Biochemist: Which surface does this minibinder cover? The target is an ABM domain-containing protein from Micrococcales.

Target sequence: MKLQILNQTPHATGDNLSSLRKVSHTMIRTILTLQVAPERVRALLGFYETEKILQKSIDMSGAVAGEFAVSTDGSGTILVTALWPDRAAYDAWLANEFRAESNGRMAALLEDDAVGVGQSFEILHEVFGA

Starting design: DILEELLEEVKEKKNSIAVLLSYFSKHGKKSDKIADGAIAVLKYLKEQGKKKKAKKRAAFLLNNQPAYFTEESKERIREVIKQ

Computed backbone of the complex, before any changes:
């Protein structure tokens, strides 16, 4: 079936989002929120850097990119984000034994509710600056 | 027995995540013992009137630590916190 050929008109409202998602294989962005006391942010960053958690998500499971970010409001809210080529890559990371062990060690060192519920999102629209 | 020891340690410590993960490290992933330990702790929290904490703990187990559980044991966990 040649469904993509039918969508050659640029900028039509609603550009067949379902068709685009089928053709492009939906990229996934994941977010894990961590809440720590502000003075503990540096130590937690150090844990991520020493264990190479983000790099291993790339090397072992095919993540495209990852970030460890802290809120600029000084609250100690942290976002750990990653970009994945598809849901299967993220599922492989969730099943990964190193991830389970390292995230477990991290969680055991923090307050009971410091580690949030991970979320995943389909990326439906992106714009890049020059 | 082993579950009773787990629950005693949970009662003594402030961080039940750390206790659970130590318990999990002693057993094979996706084993019945891991599922039973997780369920026992969740039920204990509910019995202590800590339903909100039990739900947060279950969310951590299911979303952060899914490698320890089969799909069947994940459903058991969801059922425990349903009420």
């Amino acid at each position: 079936m040649k469904l993509q050929i039918l969508n050659q008109t640029p900028h039509a409202t609603g550009d067949n989002l379902s068709s685009l998602r089928k053709v492009s294989h939906t990229m996934i962005r994941t977010i894990l929120t961590l809440q720590v006391a502000p003075e503990r942010v540096r130590a937690l960053l150090g844990f991520y850097e020493t264990e190479k958690i983000l790099q291993k998500s790339i090397d072992m499971s095919g993540a495209v990119a990852g970030e460890f970010a802290v809120s600029t409001d000084g609250s100690g809210t942290i976002l750990v984000t990653a970009l994945w080529p598809d849901r299967a890559a993220y599922d492989a990371w969730l099943a990964n034994e190193f991830r389970a062990e390292s995230n477990g060690r991290m969680a055991a060192l923090l307050e009971d509710d410091a580690v949030g519920v991970g979320q995943s999102f389909e990326i439906l629209h992106e714009v890049f600056g020059a | 027995d082993i579950l009773e020891e787990l629950l005693e340690e949970v009662k003594e410590k402030k961080n039940s995540i750390a206790v659970l993960l130590s318990y999990f490290s002693k057993h094979g992933k996706k084993s019945d013992k891991i599922a039973d330990g997780a369920i026992a702790v969740l039920k204990y929290l509910k019995e202590q009137g800590k339903k909100k904490k039990a739900k947060k703990r279950a969310a951590f187990l299911l979303n952060n630590q899914p490698a320890y559980f089969t799909e069947e044991s994940k459903e058991r966990i969801r059922e425990v916190i349903k009420q």

Structural biologist: A helical stretch from about L94 to A108, and the following loop, which holds acidic D112 and hydrophobic V115 and V117. The binder has 83 residues, so higher numbers always belong to the target. All structures and outcomes here are predictions, with no measured affinities behind them.

Biochemist: The first mutant combines K14M, F60M and Q65G. What do the original residues touch?

Structural biologist: Loop residue K14 grazes the target's D112. F60, in helix 4, rests on A107 and V115, and loop residue Q65 lies against A100, hydrogen-bonding to its backbone. The mutant scores far below the starting design and has no reliable binding pose. Losing the ring or the amide could be costly, but the substitutions cannot be judged separately.

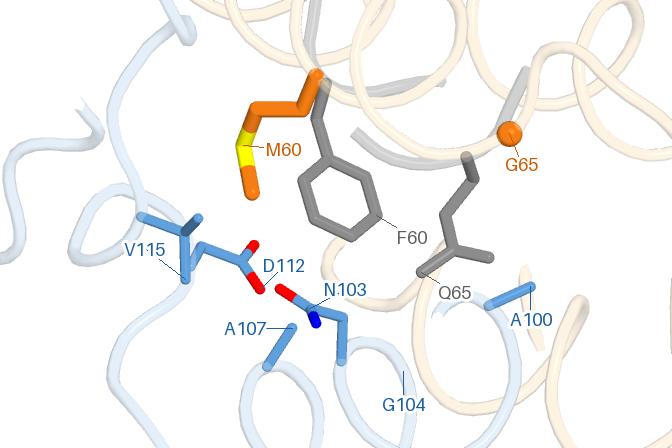
F60M and Q65G on the earlier pose near target A100, A107 and V115, with old side chains gray, new ones orange and target residues blue. The close-ups each come from a single predicted structure, whose polar contacts are dashed; the discussion ignores those that don't recur across predictions.

Biochemist: What about K53A?

Structural biologist: K53, in helix 4, forms a salt bridge with the target's D112. The mutant is expected to be a much weaker binder than the start, and no convincing complex emerges. Alanine has neither charge nor reach, so that ion pair probably helps anchor the binder.

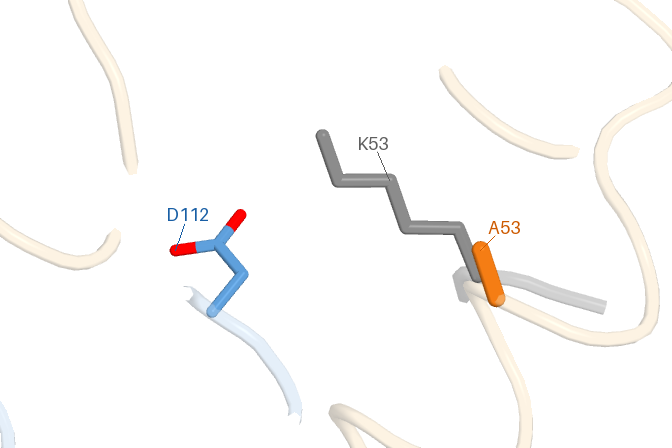
K53A on the earlier pose, with target D112.

Biochemist: And L21M?

Structural biologist: L21, in helix 2, sits against G104 of the target helix. This mutant scores far above the start and becomes the best design so far. M21 keeps the G104 contact, and the binder's Y68 now meets A100. A flexible, unbranched methionine may fit better against the backbone that glycine leaves exposed.

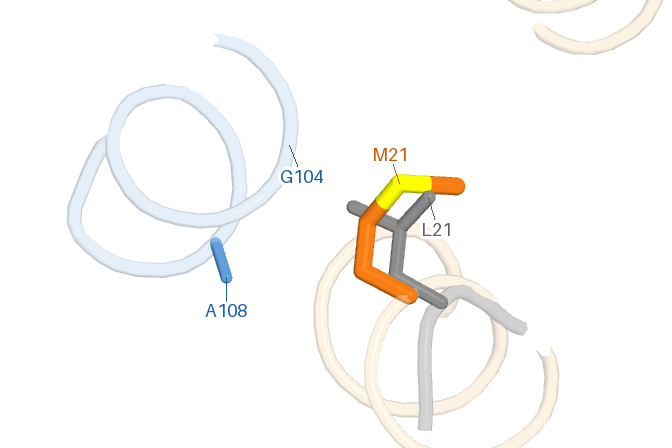
L21M with target G104 and A108.

Biochemist: With M21 in place, what does A18N do?

Structural biologist: A18, also in helix 2, nestles against the target's A108. The mutant is expected to be a far weaker binder, with no dependable pose. Alanine facing alanine suggests a tight, nonpolar spot that a larger, polar amide would disturb.

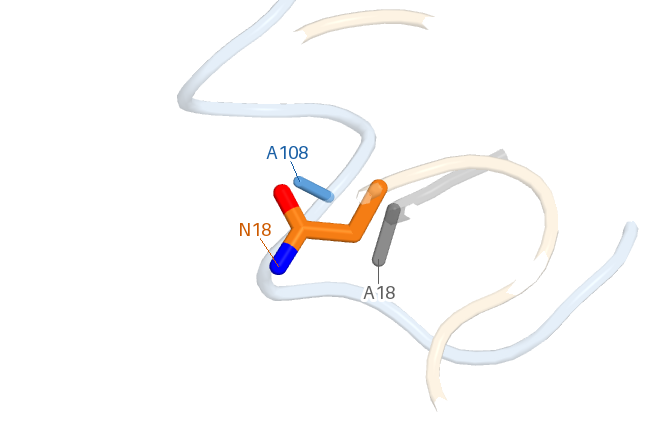
A18N on the earlier pose, with target A108.

Biochemist: How about I17Q, N63H and Q65Y together?

Structural biologist: I17, in helix 2, contacts the target's A107; N63, in helix 4, contacts V117; and Q65 has its hydrogen bond to the A100 backbone. The mutant scores above the best design so far, and all three substitutions carry forward.

The pose shifts. Q17 hydrogen-bonds through its own backbone to D112, and also bonds to the backbone of D113, A114 and V115. H63 stays on V117, Y65 bonds to N103, and M21 moves from G104 onto N103, A107 and V115. An amide can both donate and accept hydrogen bonds, which plausibly suits an exposed loop backbone, though the gain belongs to the trio.

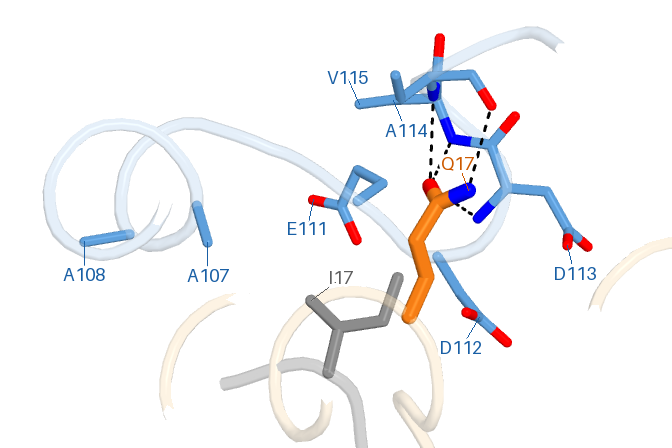
I17Q with target A107 and the loop from E111 to V115.

Biochemist: What happens on adding S22R and S25G?

Structural biologist: Both are in helix 2. S22 just brushes the target's G104, while S25 lies against E101 and hydrogen-bonds to its backbone. The mutant is expected to be a stronger binder and is now the best design so far. Yet R22 only brushes G104, G25 only skims A100 and E101, and Y65 loses its bond to N103. The contacts don't explain the improvement.

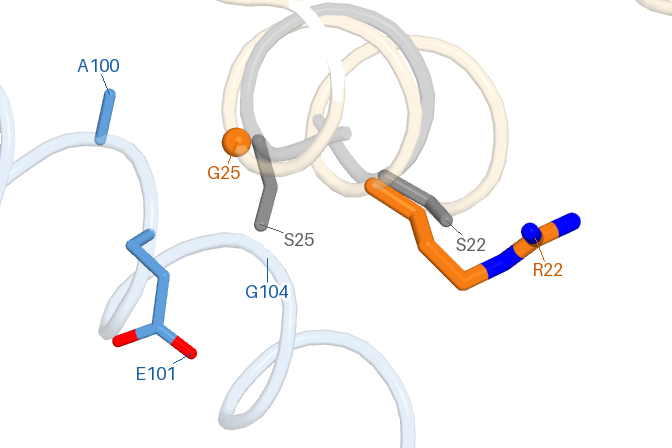
S22R and S25G with target A100, E101 and G104.

Biochemist: And F24Y, N64D and Y65H?

Structural biologist: F24, in helix 2, lightly touches the target's A100, and Y65 skims R99, A100 and N103. N64, in helix 4, bonds through its backbone to R99, and also to the backbone of G116 and G118. The mutant scores far below the best design so far.

Y24 and H65 remain marginal. D64 gains a salt bridge with R99 but drops the bonds to the glycines. Aspartate lacks asparagine's side-chain donor, which may matter here, though the other substitutions could contribute.

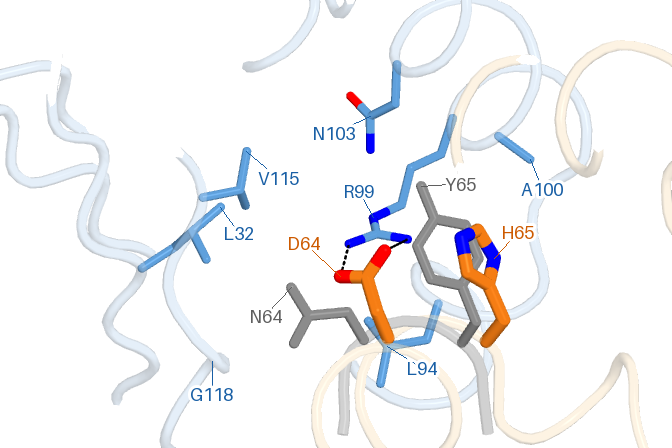
N64D and Y65H with target R99, A100, N103 and G118.

Biochemist: What does R57H do?

Structural biologist: R57, in helix 4, forms salt bridges with the target's D112 and D113. The mutant scores about level with the best design so far, which stays in place. The shorter, mostly neutral H57 hardly reaches either aspartate. Perhaps K53 supplies enough positive charge for this patch.

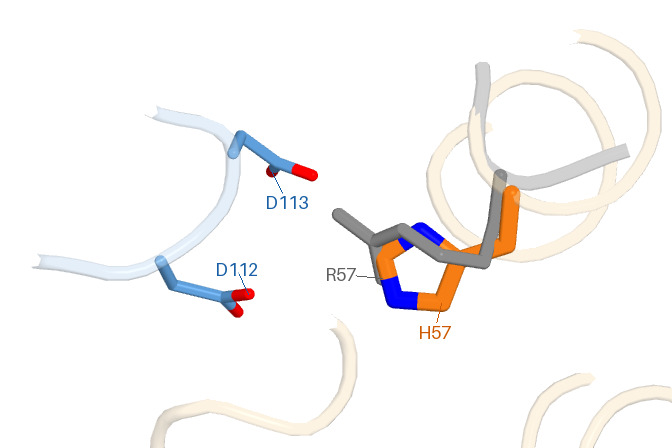
R57H with target D112 and D113.

Biochemist: Take Q17R, M21F and A59L.

Structural biologist: Q17 holds the target loop from D112 to V115, M21 lies on N103, A107 and V115, and A59, in helix 4, touches V117. The mutant is expected to be a much weaker binder, and its placement is uncertain. Each substitution adds bulk at the interface, so crowding is plausible, but no single one can be blamed.

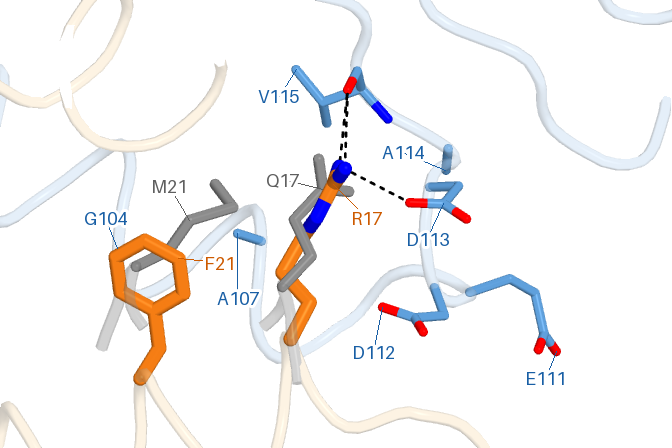
Q17R and M21F with target G104, A107 and D112 to V115.

Biochemist: What about A18N paired with Y68F?

Structural biologist: A18 now rests on the target's A107, and loop residue Y68 has glancing contacts with L94, A95, N96 and A100. The pair scores far below the best design so far.

N18 bonds to the E111 backbone and F68 settles on A100, but the pose shifts. The binder's N15 loses its bond to L110, and Q17 loses those to D112 and D113. Given its earlier result alone, A18N is the likelier cause, perhaps by displacing its neighbors from the loop.

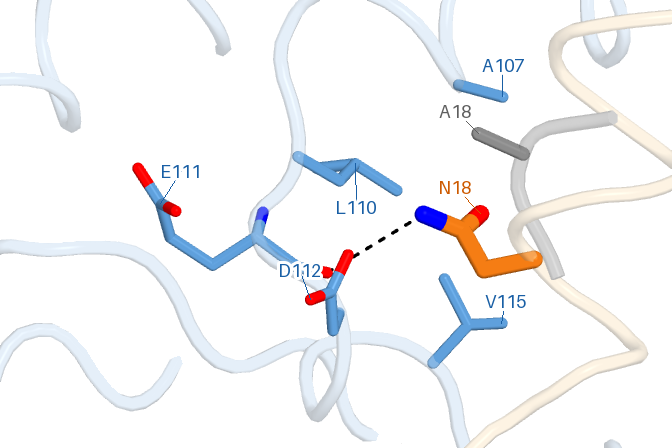
A18N with target A107, L110, E111 and D112.

Biochemist: And Y68F with K33L and F60W?

Structural biologist: K33, in helix 3, has no lasting contact with the target, F60 lies on V115, and Y68 has those glancing contacts. Predicted binding is essentially unchanged, so none is kept. L33 stays clear, W60 still covers V115, and F68 meets A100. There seems to be room for a larger ring at 60, and the hydroxyl at 68 looks dispensable.

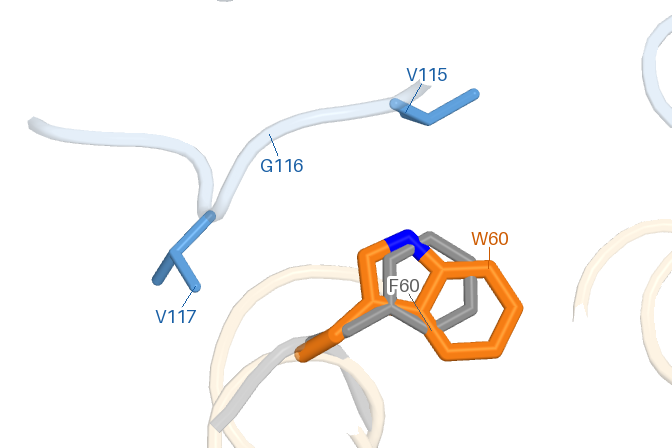
F60W with target V115, G116 and V117.

Biochemist: How does the combination of A18N, N64M and A67Q fare?

Structural biologist: A18 contacts the target's A107, N64 bonds to R99, G116 and G118, and loop residue A67 sits against A95. This is expected to be a far weaker binder, and no trustworthy pose appears. A18N could account for that alone, so we learn little about the other two, although methionine cannot replace an amide's hydrogen bonds.

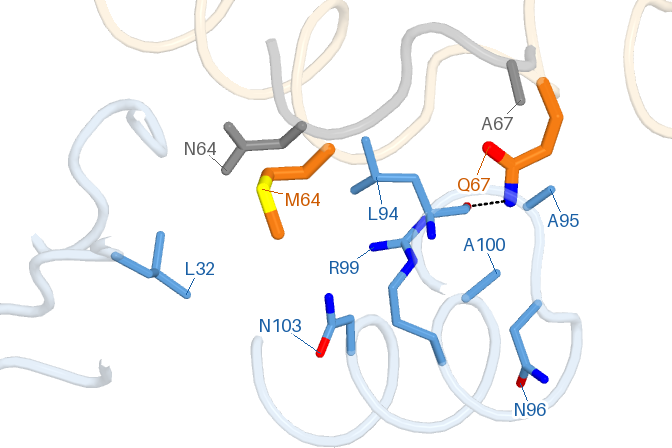
N64M and A67Q with target L94, A95, R99 and N103.

Biochemist: What of F24H, G25K and K29D?

Structural biologist: F24 grazes the target's A100, G25 grazes A100 and E101, and loop residue K29 hydrogen-bonds to the A95 backbone. The mutant falls far below the best design so far.

Neither H24 nor K25 keeps a steady contact, and D29 lies near the target's E97. M21 also loses N103 and A107. Repulsion between the two carboxylates may contribute, but it isn't separated from the helix substitutions.

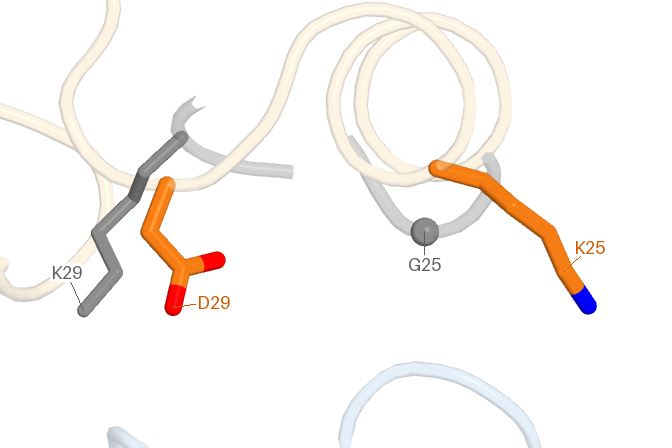
G25K and K29D, with the old binder laid onto the new pose and no target residue close enough to draw.

Biochemist: And M21Y alone?

Structural biologist: M21 fits against the target's N103, A107 and V115. With tyrosine, the design is expected to be a much weaker binder. Y21 retains N103 and V115 but loses A107. A rigid ring probably cannot follow this surface as methionine does, which would also fit the result of the mutant containing M21F.

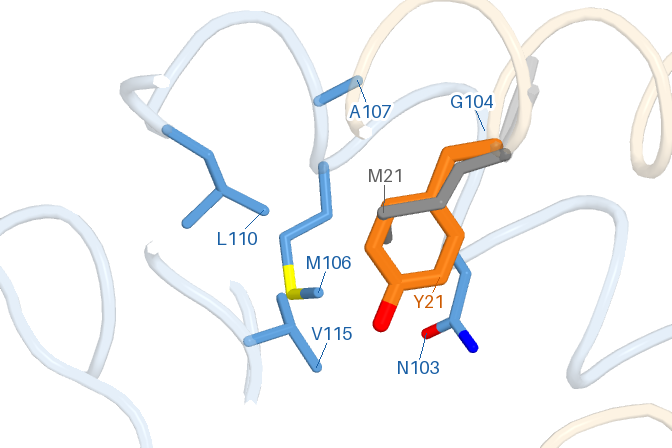
M21Y with target N103, A107 and V115.

Biochemist: What about S73D?

Structural biologist: S73, in helix 5, makes no persistent contact with the target. The mutant scores about the same as the best design so far and is not carried forward. D73 makes no steady contact either, so the charge is probably too remote to matter.

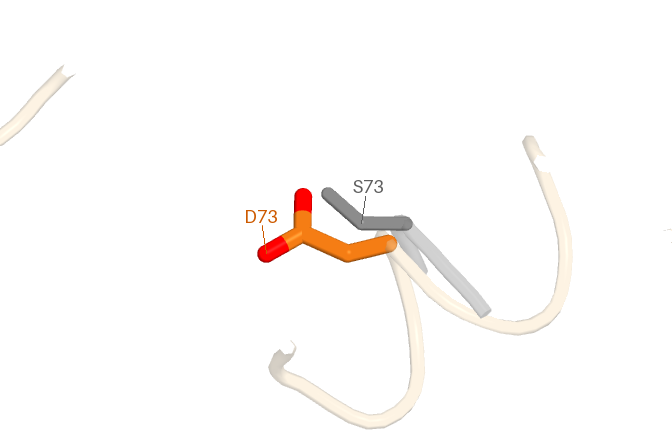
S73D, with no target residue close enough to draw.

Biochemist: Suppose F60W and Y68F come with K55Q.

Structural biologist: K55, in helix 4, doesn't engage the target, while F60 covers V115 and Y68 skims the helix around A95. The score hardly moves, and the best design so far stands. Q55 stays out of contact, W60 keeps V115, and F68 again meets A100. These aromatic exchanges appear tolerated without adding anything.

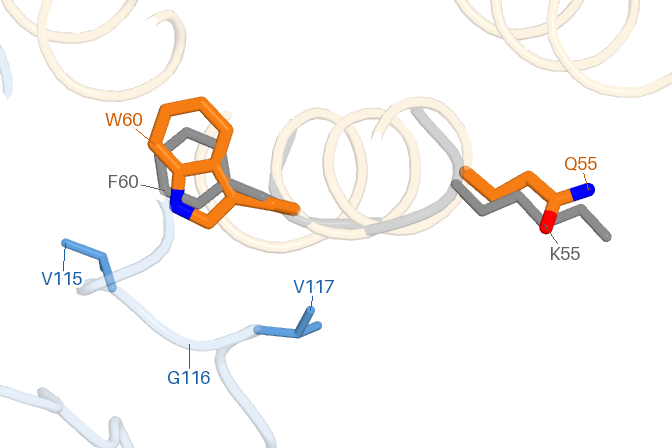
F60W and K55Q with target V115, G116 and V117.

Biochemist: What does Q17E do?

Structural biologist: Q17 bonds to the target's D112 and to the backbone from D113 to V115. The mutant scores far below the best design so far. E17 keeps its own backbone bond to D112 and lies against A107 and V115, but the bonds to the loop backbone vanish. Glutamate has nearly the same shape, so the likely causes are the missing amide donor and a negative charge beside two aspartates.

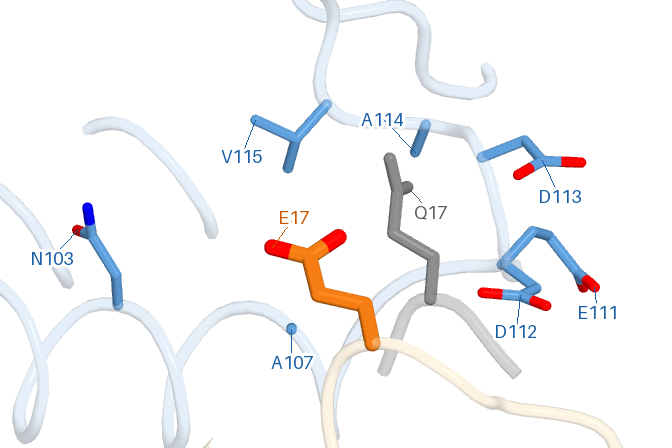
Q17E with target A107 and D112 to V115.

Biochemist: And Q17R with H63F?

Structural biologist: Q17 has that same hold on the loop, and H63 rests on the target's V117. The mutant is expected to be a far weaker binder.

R17 makes a salt bridge with D113 and bonds to the V115 backbone, but loses the other hydrogen bonds. F63 still contacts V117. A complementary charge apparently cannot replace glutamine's fit, although H63F may share responsibility.

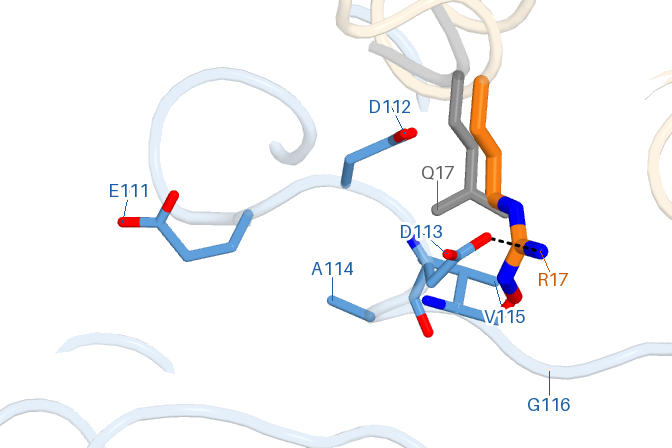
Q17R with target D112, D113, A114 and V115.

Biochemist: Which design is best overall?

Structural biologist: The one carrying I17Q, L21M, S22R, S25G, N63H and Q65Y. It scores far above the start, and its interface is predicted with confidence.

Final design: DILEELLEEVKEKKNSQAVLMRYFGKHGKKSDKIADGAIAVLKYLKEQGKKKKAKKRAAFLLHNYPAYFTEESKERIREVIKQ

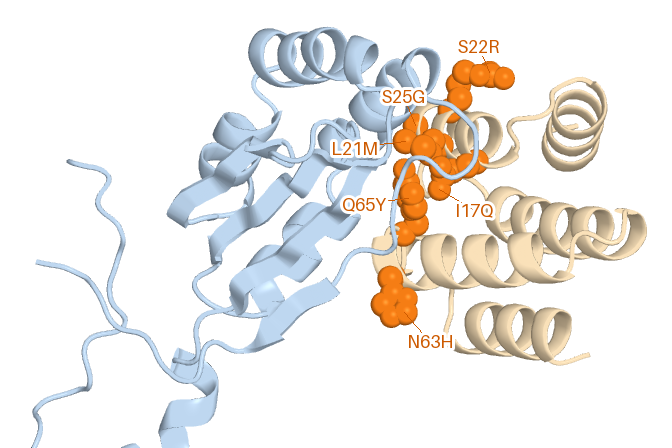
The final complex, with the target pale blue, the binder pale orange and side chains that differ from the start as orange spheres.

Biochemist: So what does this target want from a binder?

Structural biologist: The predictions favor a neutral amide at binder position 17 to engage the target's loop backbone, a small alanine at 18, and a flexible methionine at 21 against N103, A107 and V115. They favor lysine at 53 beside the acidic loop, while the arginine at 57 appears replaceable.

Either phenylalanine or tryptophan at 60 covers V115, with A59 and H63 on V117. N15 and N64 add hydrogen bonds to the target backbone, and P66 and A67 rest on L94 and A95, though none of these was varied alone.

The clearest things to avoid are glutamate at 17, asparagine at 18, tyrosine at 21 and alanine at 53. Evidence from combined substitutions also cautions against arginine at 17, phenylalanine at 21 and aspartate at 29 or 64. A new salt bridge is not predicted to pay off in the mutants where it displaces hydrogen bonds to the target's loop backbone.